Designing a nanobody against a nucleotidyltransferase domain-containing protein

The target is a nucleotidyltransferase domain-containing protein, possibly a single domain of it: MGAQRVVLFGSAARGNAGLSSDLDLLVVWDTPLDFLERTVEAYRRLQPRVALDLLVYTPAEMERLAGRPFIQRALEEGKVLYES

The starting nanobody, numbered sequentially along the chain: QVQLQESGGGVVGPGGSLRLACAFSGRNATSDSIAWFRQTPGEERDFVAAISSDSSQISYGDFVEGRFTITRDNAKNTVNLQMNFLKPEDTADYYCAAIRWGEYGRARFYWGQGTQVTVSS

The predicted pose of the binder on its target:
């Protein structure tokens, strides 16, 4: 799908994906598309079959946000599903 | 949370027009972005159009080629998709989705039931 990285995070990544198994995905994607556009395009390409919380950042955005506690926890606990 | 109901589907000849409506309701639903997707049985879901809560961001799928227009009326809690110059290839189930934005731009999608559009000669 052209993404540089797809990271599963949240309860599923921690092995706690119980009865309400929502997925949390962080997609790093080098794209000129704006935030709405790239979010809907990523969703289209992923074709999710379960409830999904989706974050789509460019590499530049990822560098700026890497210091935020939420993002740090997601990366520390995350399971890389795809990396180019 | 958010409730979505599509309407306006039907049967039309090639070159015809249809106007789909997505009625949305629920707590904070006027803050959600709204998108249309379509799906033919046995095929992947494809992106049609999306509009932000204040209509400042609008995007269309490549196949639209200027034929469709998405508009939003928060006073009436509706998003409309005007579809002109319809082709047989536009035959599909059309789904409205709400995109709820959370912290750091996290997106959650909520789906309606769909409305069938059939373009036949």
């Amino acid at each position: 799908m052209g993404a540089q990285r797809v990271v599963l995070f949240g309860s599923a990544a921690r092995g706690n994906a119980g009865l309400s198994s929502d997925l949390d995905l962080l997609v790093v994607w080098d794209t000129p598309l704006d935030f709405l556009e790239r979010t809907v395009e990523a969703y289209r390409r992923l074709q999710p079959r379960v409830a999904l919380d989706l974050l789509v950042y460019t590499p530049a955005e990822m560098e700026r946000l890497a210091g935020r506690p939420f993002i740090q926890r997601a990366l520390e606990e995350g399971k890389v599903l795809y990396e180019s | 949370q958010v409730q979505l109901q599509e309407s306006g589907g039907g049967v039309v000849g090639p070159g015809g027009s249809l106007r789909l409506a997505c009625a949305f309701s629920g707590r904070n639903a006027t803050s959600d972005s709204i998108a249309w997707f379509r799906q033919t049985p046995g095929e992947e879901r494809d992106f049609v159009a999306a509009i932000s809560s204040d209509s400042s961001q609008i995007s269309y799928g490549d196949f639209v080629e200027g034929r469709f227009t998405i508009t939003r009326d928060n006073a009436k809690n509706t998003v409309n998709l005007q579809m002109n110059f319809l082709k047989p290839e536009d035959t599909a189930d059309y789904y409205c989705a709400a995109i709820r934005w959370g912290e750091y731009g996290r997106a959650r999608f909520y789906w309606g039931q769909g409305t069938q559009v059939t373009v036949s000669s």

All structures and binding outcomes here are computed, and none has been checked by experiment.

The first round makes S59->Y in CDR2 and R106->L in CDR3. The binder bearing both is predicted to engage the target more tightly than the starting nanobody does. S59 touched only target E37, whereas tyrosine also lies against D34 and L36 and hydrogen-bonds to D34. L106 keeps arginine's contacts with target D53 and L55 and adds L54, plausibly suiting this leucine-rich strand. Either mutation could be responsible, and the pair becomes the working design.

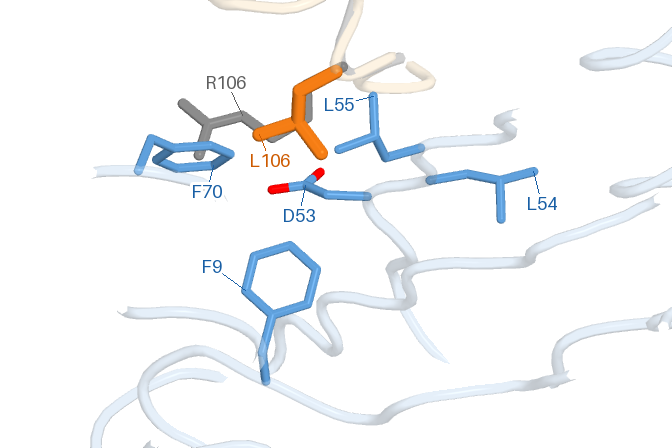
R106->L near target D53, L54 and L55, with the old side chain gray, the new one orange and target residues blue. Throughout, dashed lines are the polar contacts of just the one model drawn; the text counts only contacts that most of the models share.

Next comes Y104->M in CDR3. In this variant, predicted recognition of the target improves over the working design. Both residues make a backbone hydrogen bond to target Y57 and touch R68 and F70, but methionine also reaches L65 and I71. A flexible hydrophobic chain probably fits among these helical residues better than a rigid ring. Binder E103 gains contact with target F70 as well, and M104 is carried forward.

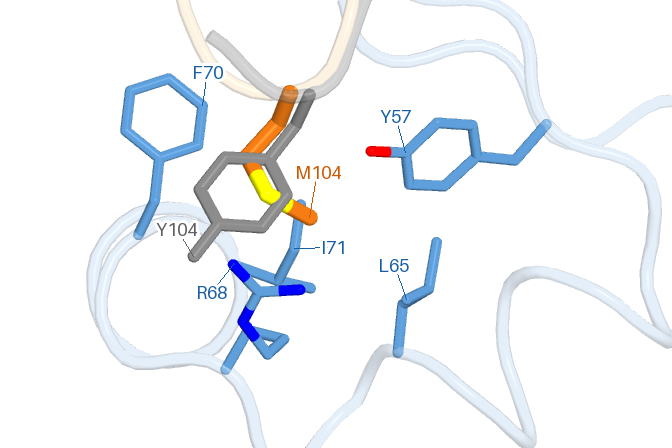
Y104->M among target Y57, L65, R68, F70 and I71.

Round three pairs Y59->R with CDR3's A107->H, and the result is a large loss in predicted affinity. No reliable complex emerges, so the new contacts are unknown. A107 had a backbone-to-backbone hydrogen bond with target L54, and a bulky histidine might disturb that close approach, though the loss of Y59 could also matter.

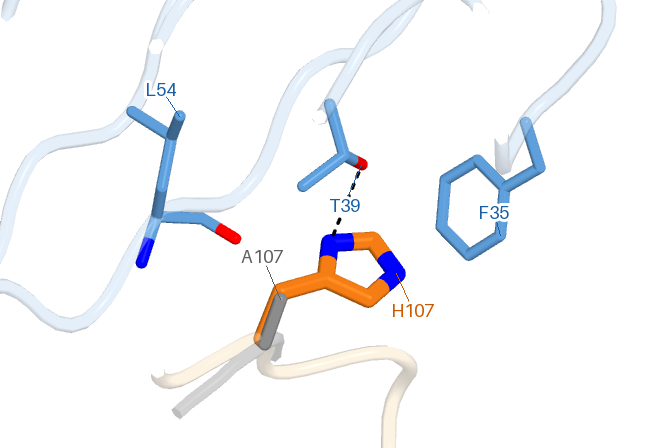
A107->H beside target F35, T39 and L54.

Round four tries F109->W in CDR3. This binder is expected to engage the target about as tightly as the working design does. Phenylalanine rested on T39 and Y43 of a target helix; tryptophan keeps both and adds V40, which binder F37 now touches too. The larger ring fits without evident benefit, so F109 stays.

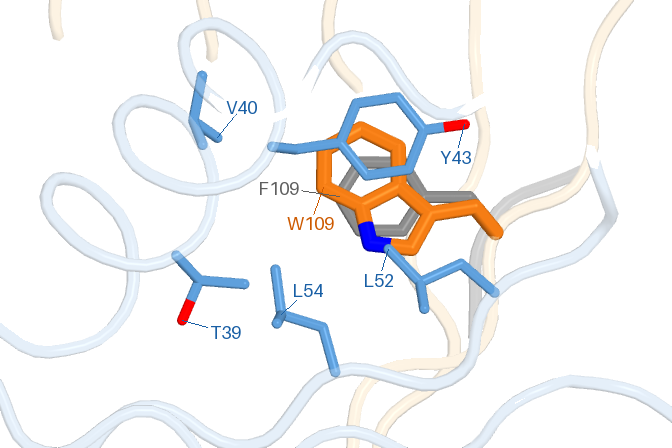
F109->W with target T39, V40 and Y43.

Round five combines Y59->R, G105->W and L106->H. Modelled recognition is poorer than in the working design. R59 forms salt bridges with target D34 and E37 but gives up tyrosine's contact with L36. W105 leans on target F35, which glycine hardly reached. H106 lets go of target D53 and L54, keeps L55, gains F9 and F70, and hydrogen-bonds to D24. The new polar bonds may not repay the lost packing, but no one mutation can be blamed.

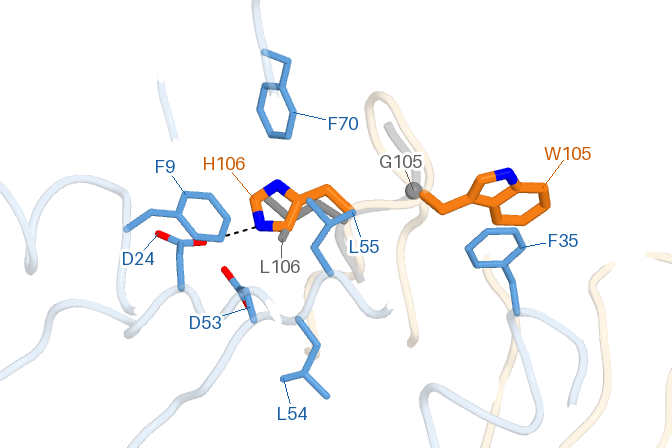
L106->H and G105->W near target F9, D24, F35, L55 and F70.

Round six makes I51->W in CDR2 and M104->Y. Against the target, the variant shows a steep drop in computed affinity. Position 51 only grazes target L36 with either side chain. Tyrosine at 104 gives up target L65 and I71, and binder E103 loses F70. This reverses round two and probably explains part of the drop, though tryptophan may also strain the nanobody itself.

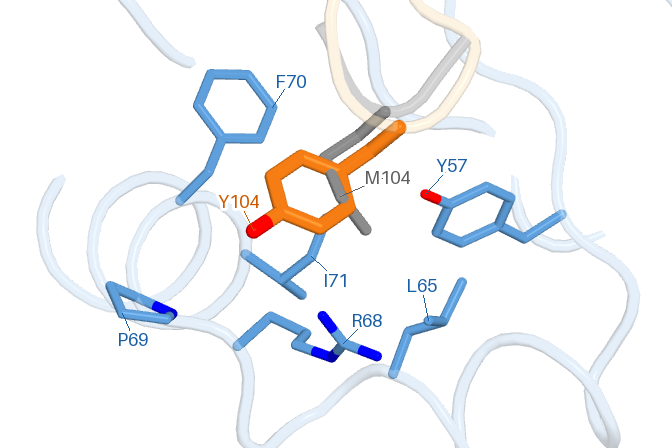
M104->Y among target Y57, L65, R68, F70 and I71.

Round seven stays in CDR2 with S52->V and Q57->N. The binder is predicted to hold the target about as tightly as the working design does. Valine settles against target L36, which serine scarcely met, while the shorter asparagine loses glutamine's hydrogen bond to target D34. The effects may cancel or both be small, and neither mutation is kept.

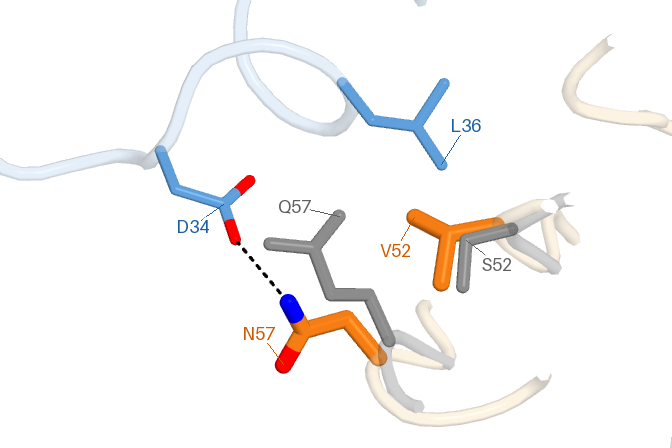
Q57->N and S52->V beside target D34 and L36.

Round eight brings Q57->M and L106->P. Predicted recognition is far poorer than in the working design, with no dependable binding position. Methionine cannot replace Q57's hydrogen bond to target D34, but the previous round suggests that bond is expendable. Proline is the likelier culprit, since it replaces the leucine lying along target D53 to L55 and constrains the backbone next to binder A107.

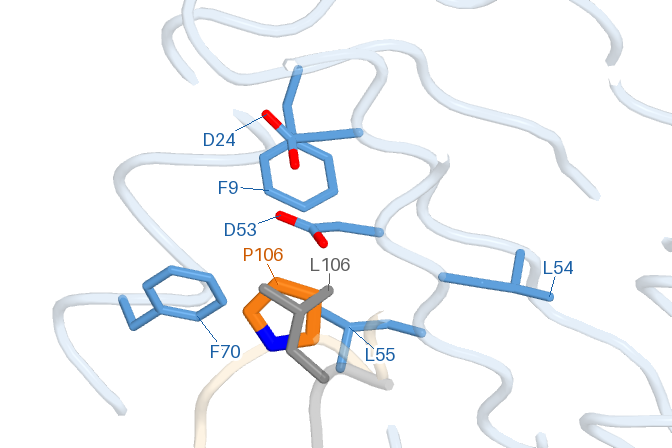
L106->P near target D53, L54 and L55.

Round nine makes Y59->N along with R108->I and F109->M in CDR3, giving a large loss in modelled affinity. N59 hydrogen-bonds to target E37 but leaves D34 and L36. I108 still touches target D53, without arginine's salt bridge, and M109 keeps target Y43 but loses T39. In the binder framework, W111 loses its hold on target Y43 and D46 its salt bridge to target R44. One new backbone hydrogen bond, from binder A107 to target Y43, apparently cannot offset so much.

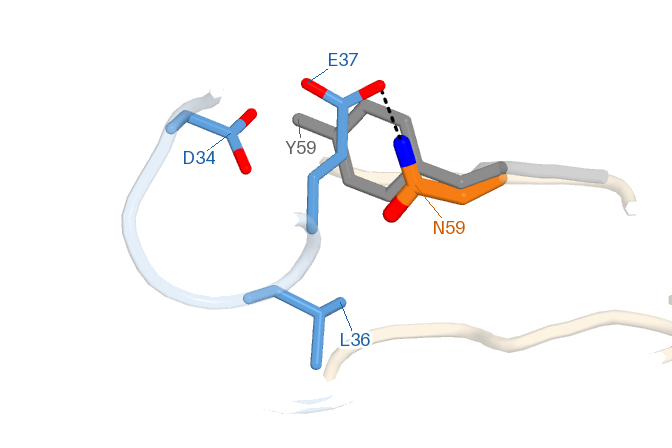
Y59->N beside target D34, L36 and E37.

Round ten tries I99->T and E103->W, both in CDR3. This binder is expected to engage the target far less tightly than the working design does, and the model cannot place it with confidence. I99 was only marginally in contact with target L36 and V40, and E103 lay against target F70. These modest contacts do not explain the result; a change in loop shape is one possibility.

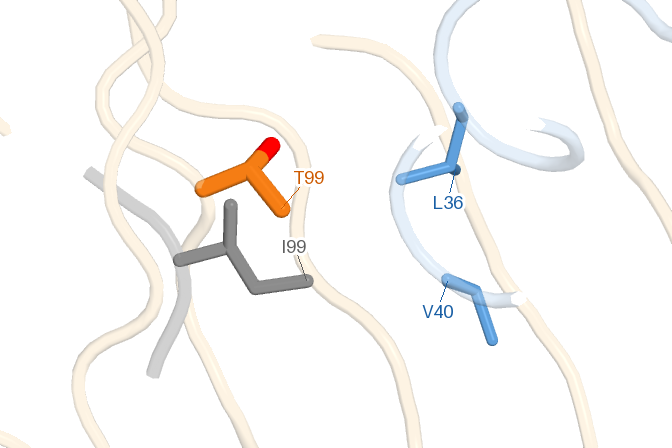
I99->T near target L36 and V40.

Round eleven makes S52->Y and Q57->S. Computed recognition is about equal to that of the working design. Y52 lies against target L36 and hydrogen-bonds to its backbone, while S57 loses glutamine's bond to target D34. As in round seven, trading one contact for another brings no clear gain, and the working design is unchanged.

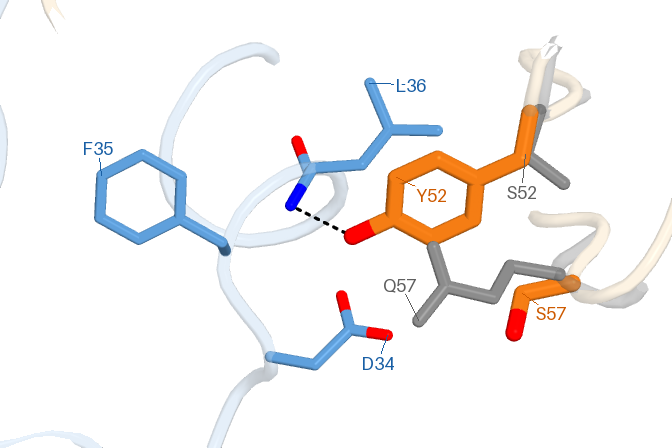
S52->Y and Q57->S with target D34, F35 and L36.

Round twelve tests A50->V in CDR2 and finds essentially no change in predicted affinity. Alanine touched target L36; valine also reaches V40, a turn along the helix, while binder S33 loses contact with L36. This hydrophobic patch accepts the larger side chain, but the mutation is not adopted.

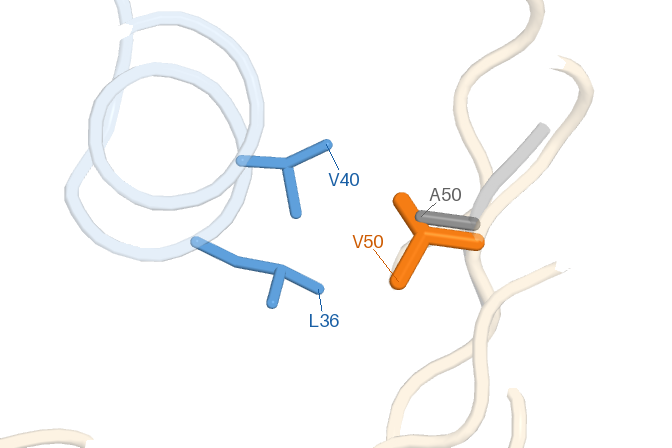
A50->V against target L36 and V40.

Round thirteen combines A50->V, A107->S and F109->W. The binder bearing them is predicted to engage the target more tightly than the working design does. V50 and W109 both reach target V40, although position 109 loses T39. S107 preserves the backbone pairing with target L54 and adds a hydrogen bond from its hydroxyl to that residue's backbone. Since V50 and W109 were each neutral alone, serine is a tempting explanation, but it is never tested alone and the three may cooperate. All three enter the working design.

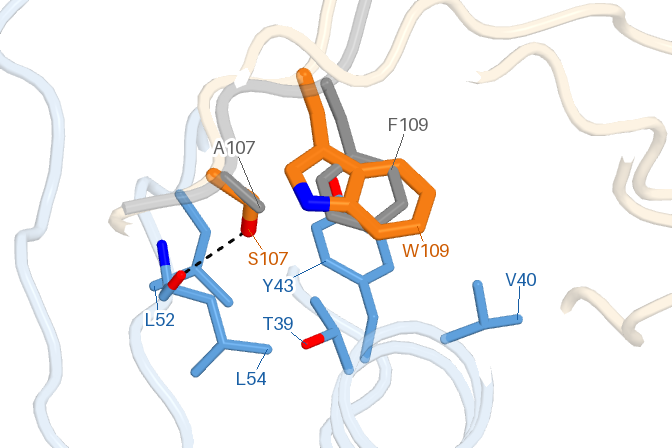
F109->W and A107->S near target T39, V40, Y43 and L54.

Round fourteen makes G105->V in CDR3. In this variant, modelled recognition is much poorer than in the working design. Glycine only brushed target F35, L54 and L55, whereas valine makes real contact with F35, so the contacts do not account for the loss. The loop may need a backbone shape that glycine adopts most easily, which would also fit the setback with W105 in round five.

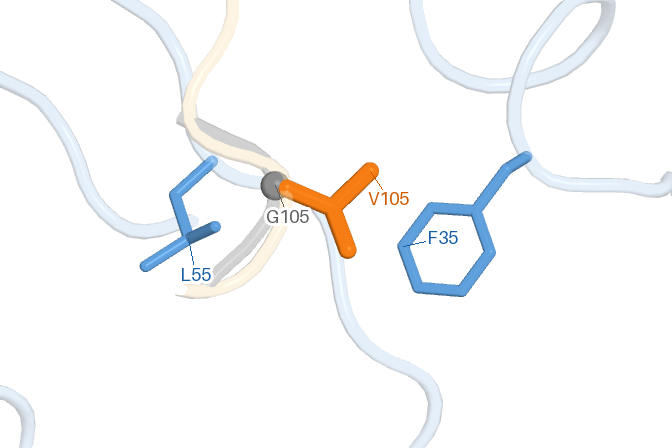
G105->V beside target F35 and L55.

Round fifteen pairs M104->F with W109->M, and computed affinity falls sharply. F104 retains the backbone bond to target Y57 and contact with F70, but loses L65, R68 and I71. Like tyrosine, it seems unable to match methionine's reach. M109 gives up target V40, and, as in round nine, binder W111 loses its hydrogen bond to target Y43, which instead bonds to binder S107. Both mutations may contribute.

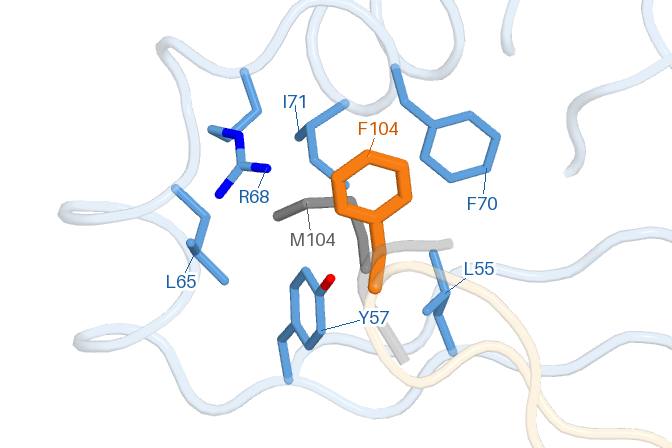
M104->F among target Y57, L65, R68, F70 and I71.

Round sixteen tries G105->K and L106->R. The binder is predicted to engage the target far less tightly than the working design does, and it finds no trustworthy pose. The pair removes both the glycine and leucine's packing on target D53 to L55. Arginine at 106 was compatible with binding in the starting model, so suspicion falls more on replacing glycine.

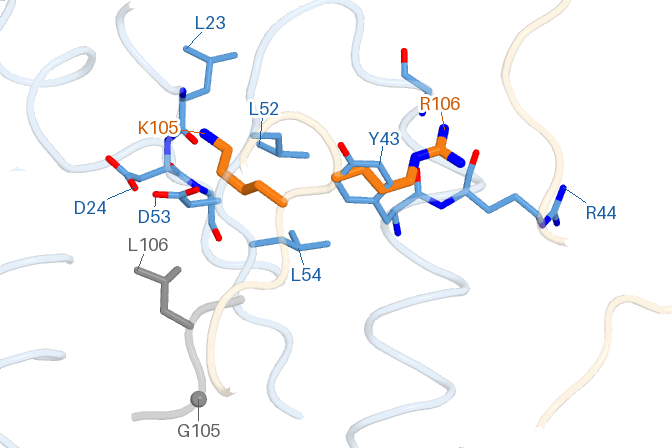
L106->R and G105->K, overlaid on the working design's pose, with target residues including D24, Y43, D53 and L54.

Round seventeen makes S33->W in CDR1. Predicted recognition is far poorer than in the working design, again without a credible complex. Serine sat just at the edge of contact with target L36. Tryptophan may crowd that residue or the neighboring binder loops, but no new contacts are available to confirm this.

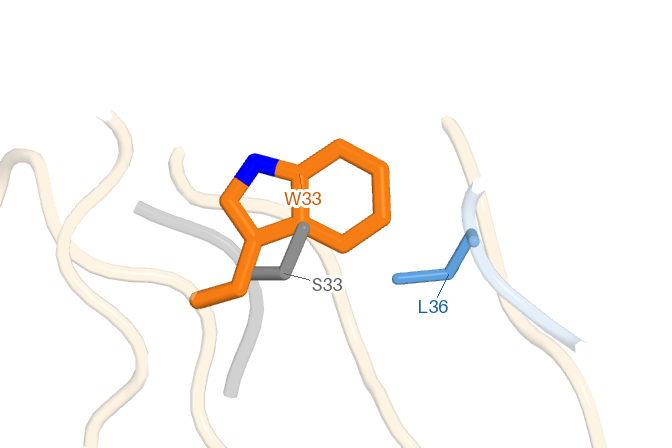
S33->W near target L36.

The best design is the one from round thirteen, carrying A50->V, S59->Y, Y104->M, R106->L, A107->S and F109->W. Its modelled interface is confident, and it is predicted to bind far better than the starting nanobody: QVQLQESGGGVVGPGGSLRLACAFSGRNATSDSIAWFRQTPGEERDFVAVISSDSSQIYYGDFVEGRFTITRDNAKNTVNLQMNFLKPEDTADYYCAAIRWGEMGLSRWYWGQGTQVTVSS

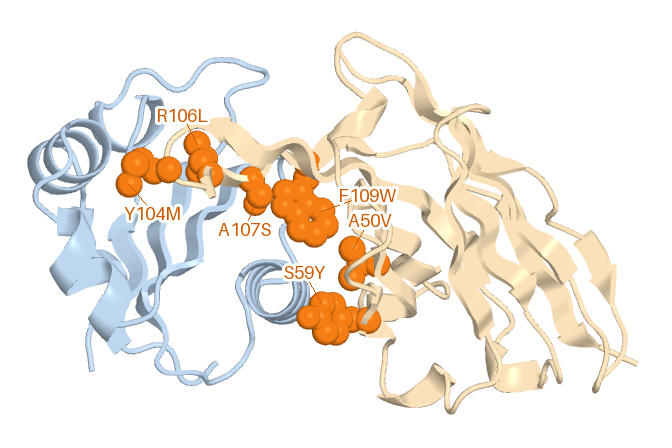
The final complex, with the target pale blue, the binder pale orange and side chains that differ from the start as orange spheres.

For this target, the predictions favor hydrophobic and aromatic cover along the helix from F35 to R44. Binder F37, F47, V50, W101, W109 and W111 provide it, with Y59 spanning target D34, L36 and E37. They favor flexible methionine at binder 104, reaching target L65 and I71, and glycine at 105. Along the target strand from D53 to L55, the preferred combination is leucine at 106, a small residue such as serine at 107 to pair with L54, and arginine at 108 facing D53. Binder D46 supplies another salt bridge, to target R44. Binder positions 52 and 57 appear tolerant.

The predictions argue against tryptophan at binder 33, replacing G105, and aromatic rings at 104. With less certainty, because they appeared only in combinations, they also disfavor arginine or asparagine at 59, proline or histidine at 106, histidine at 107 and methionine at 109.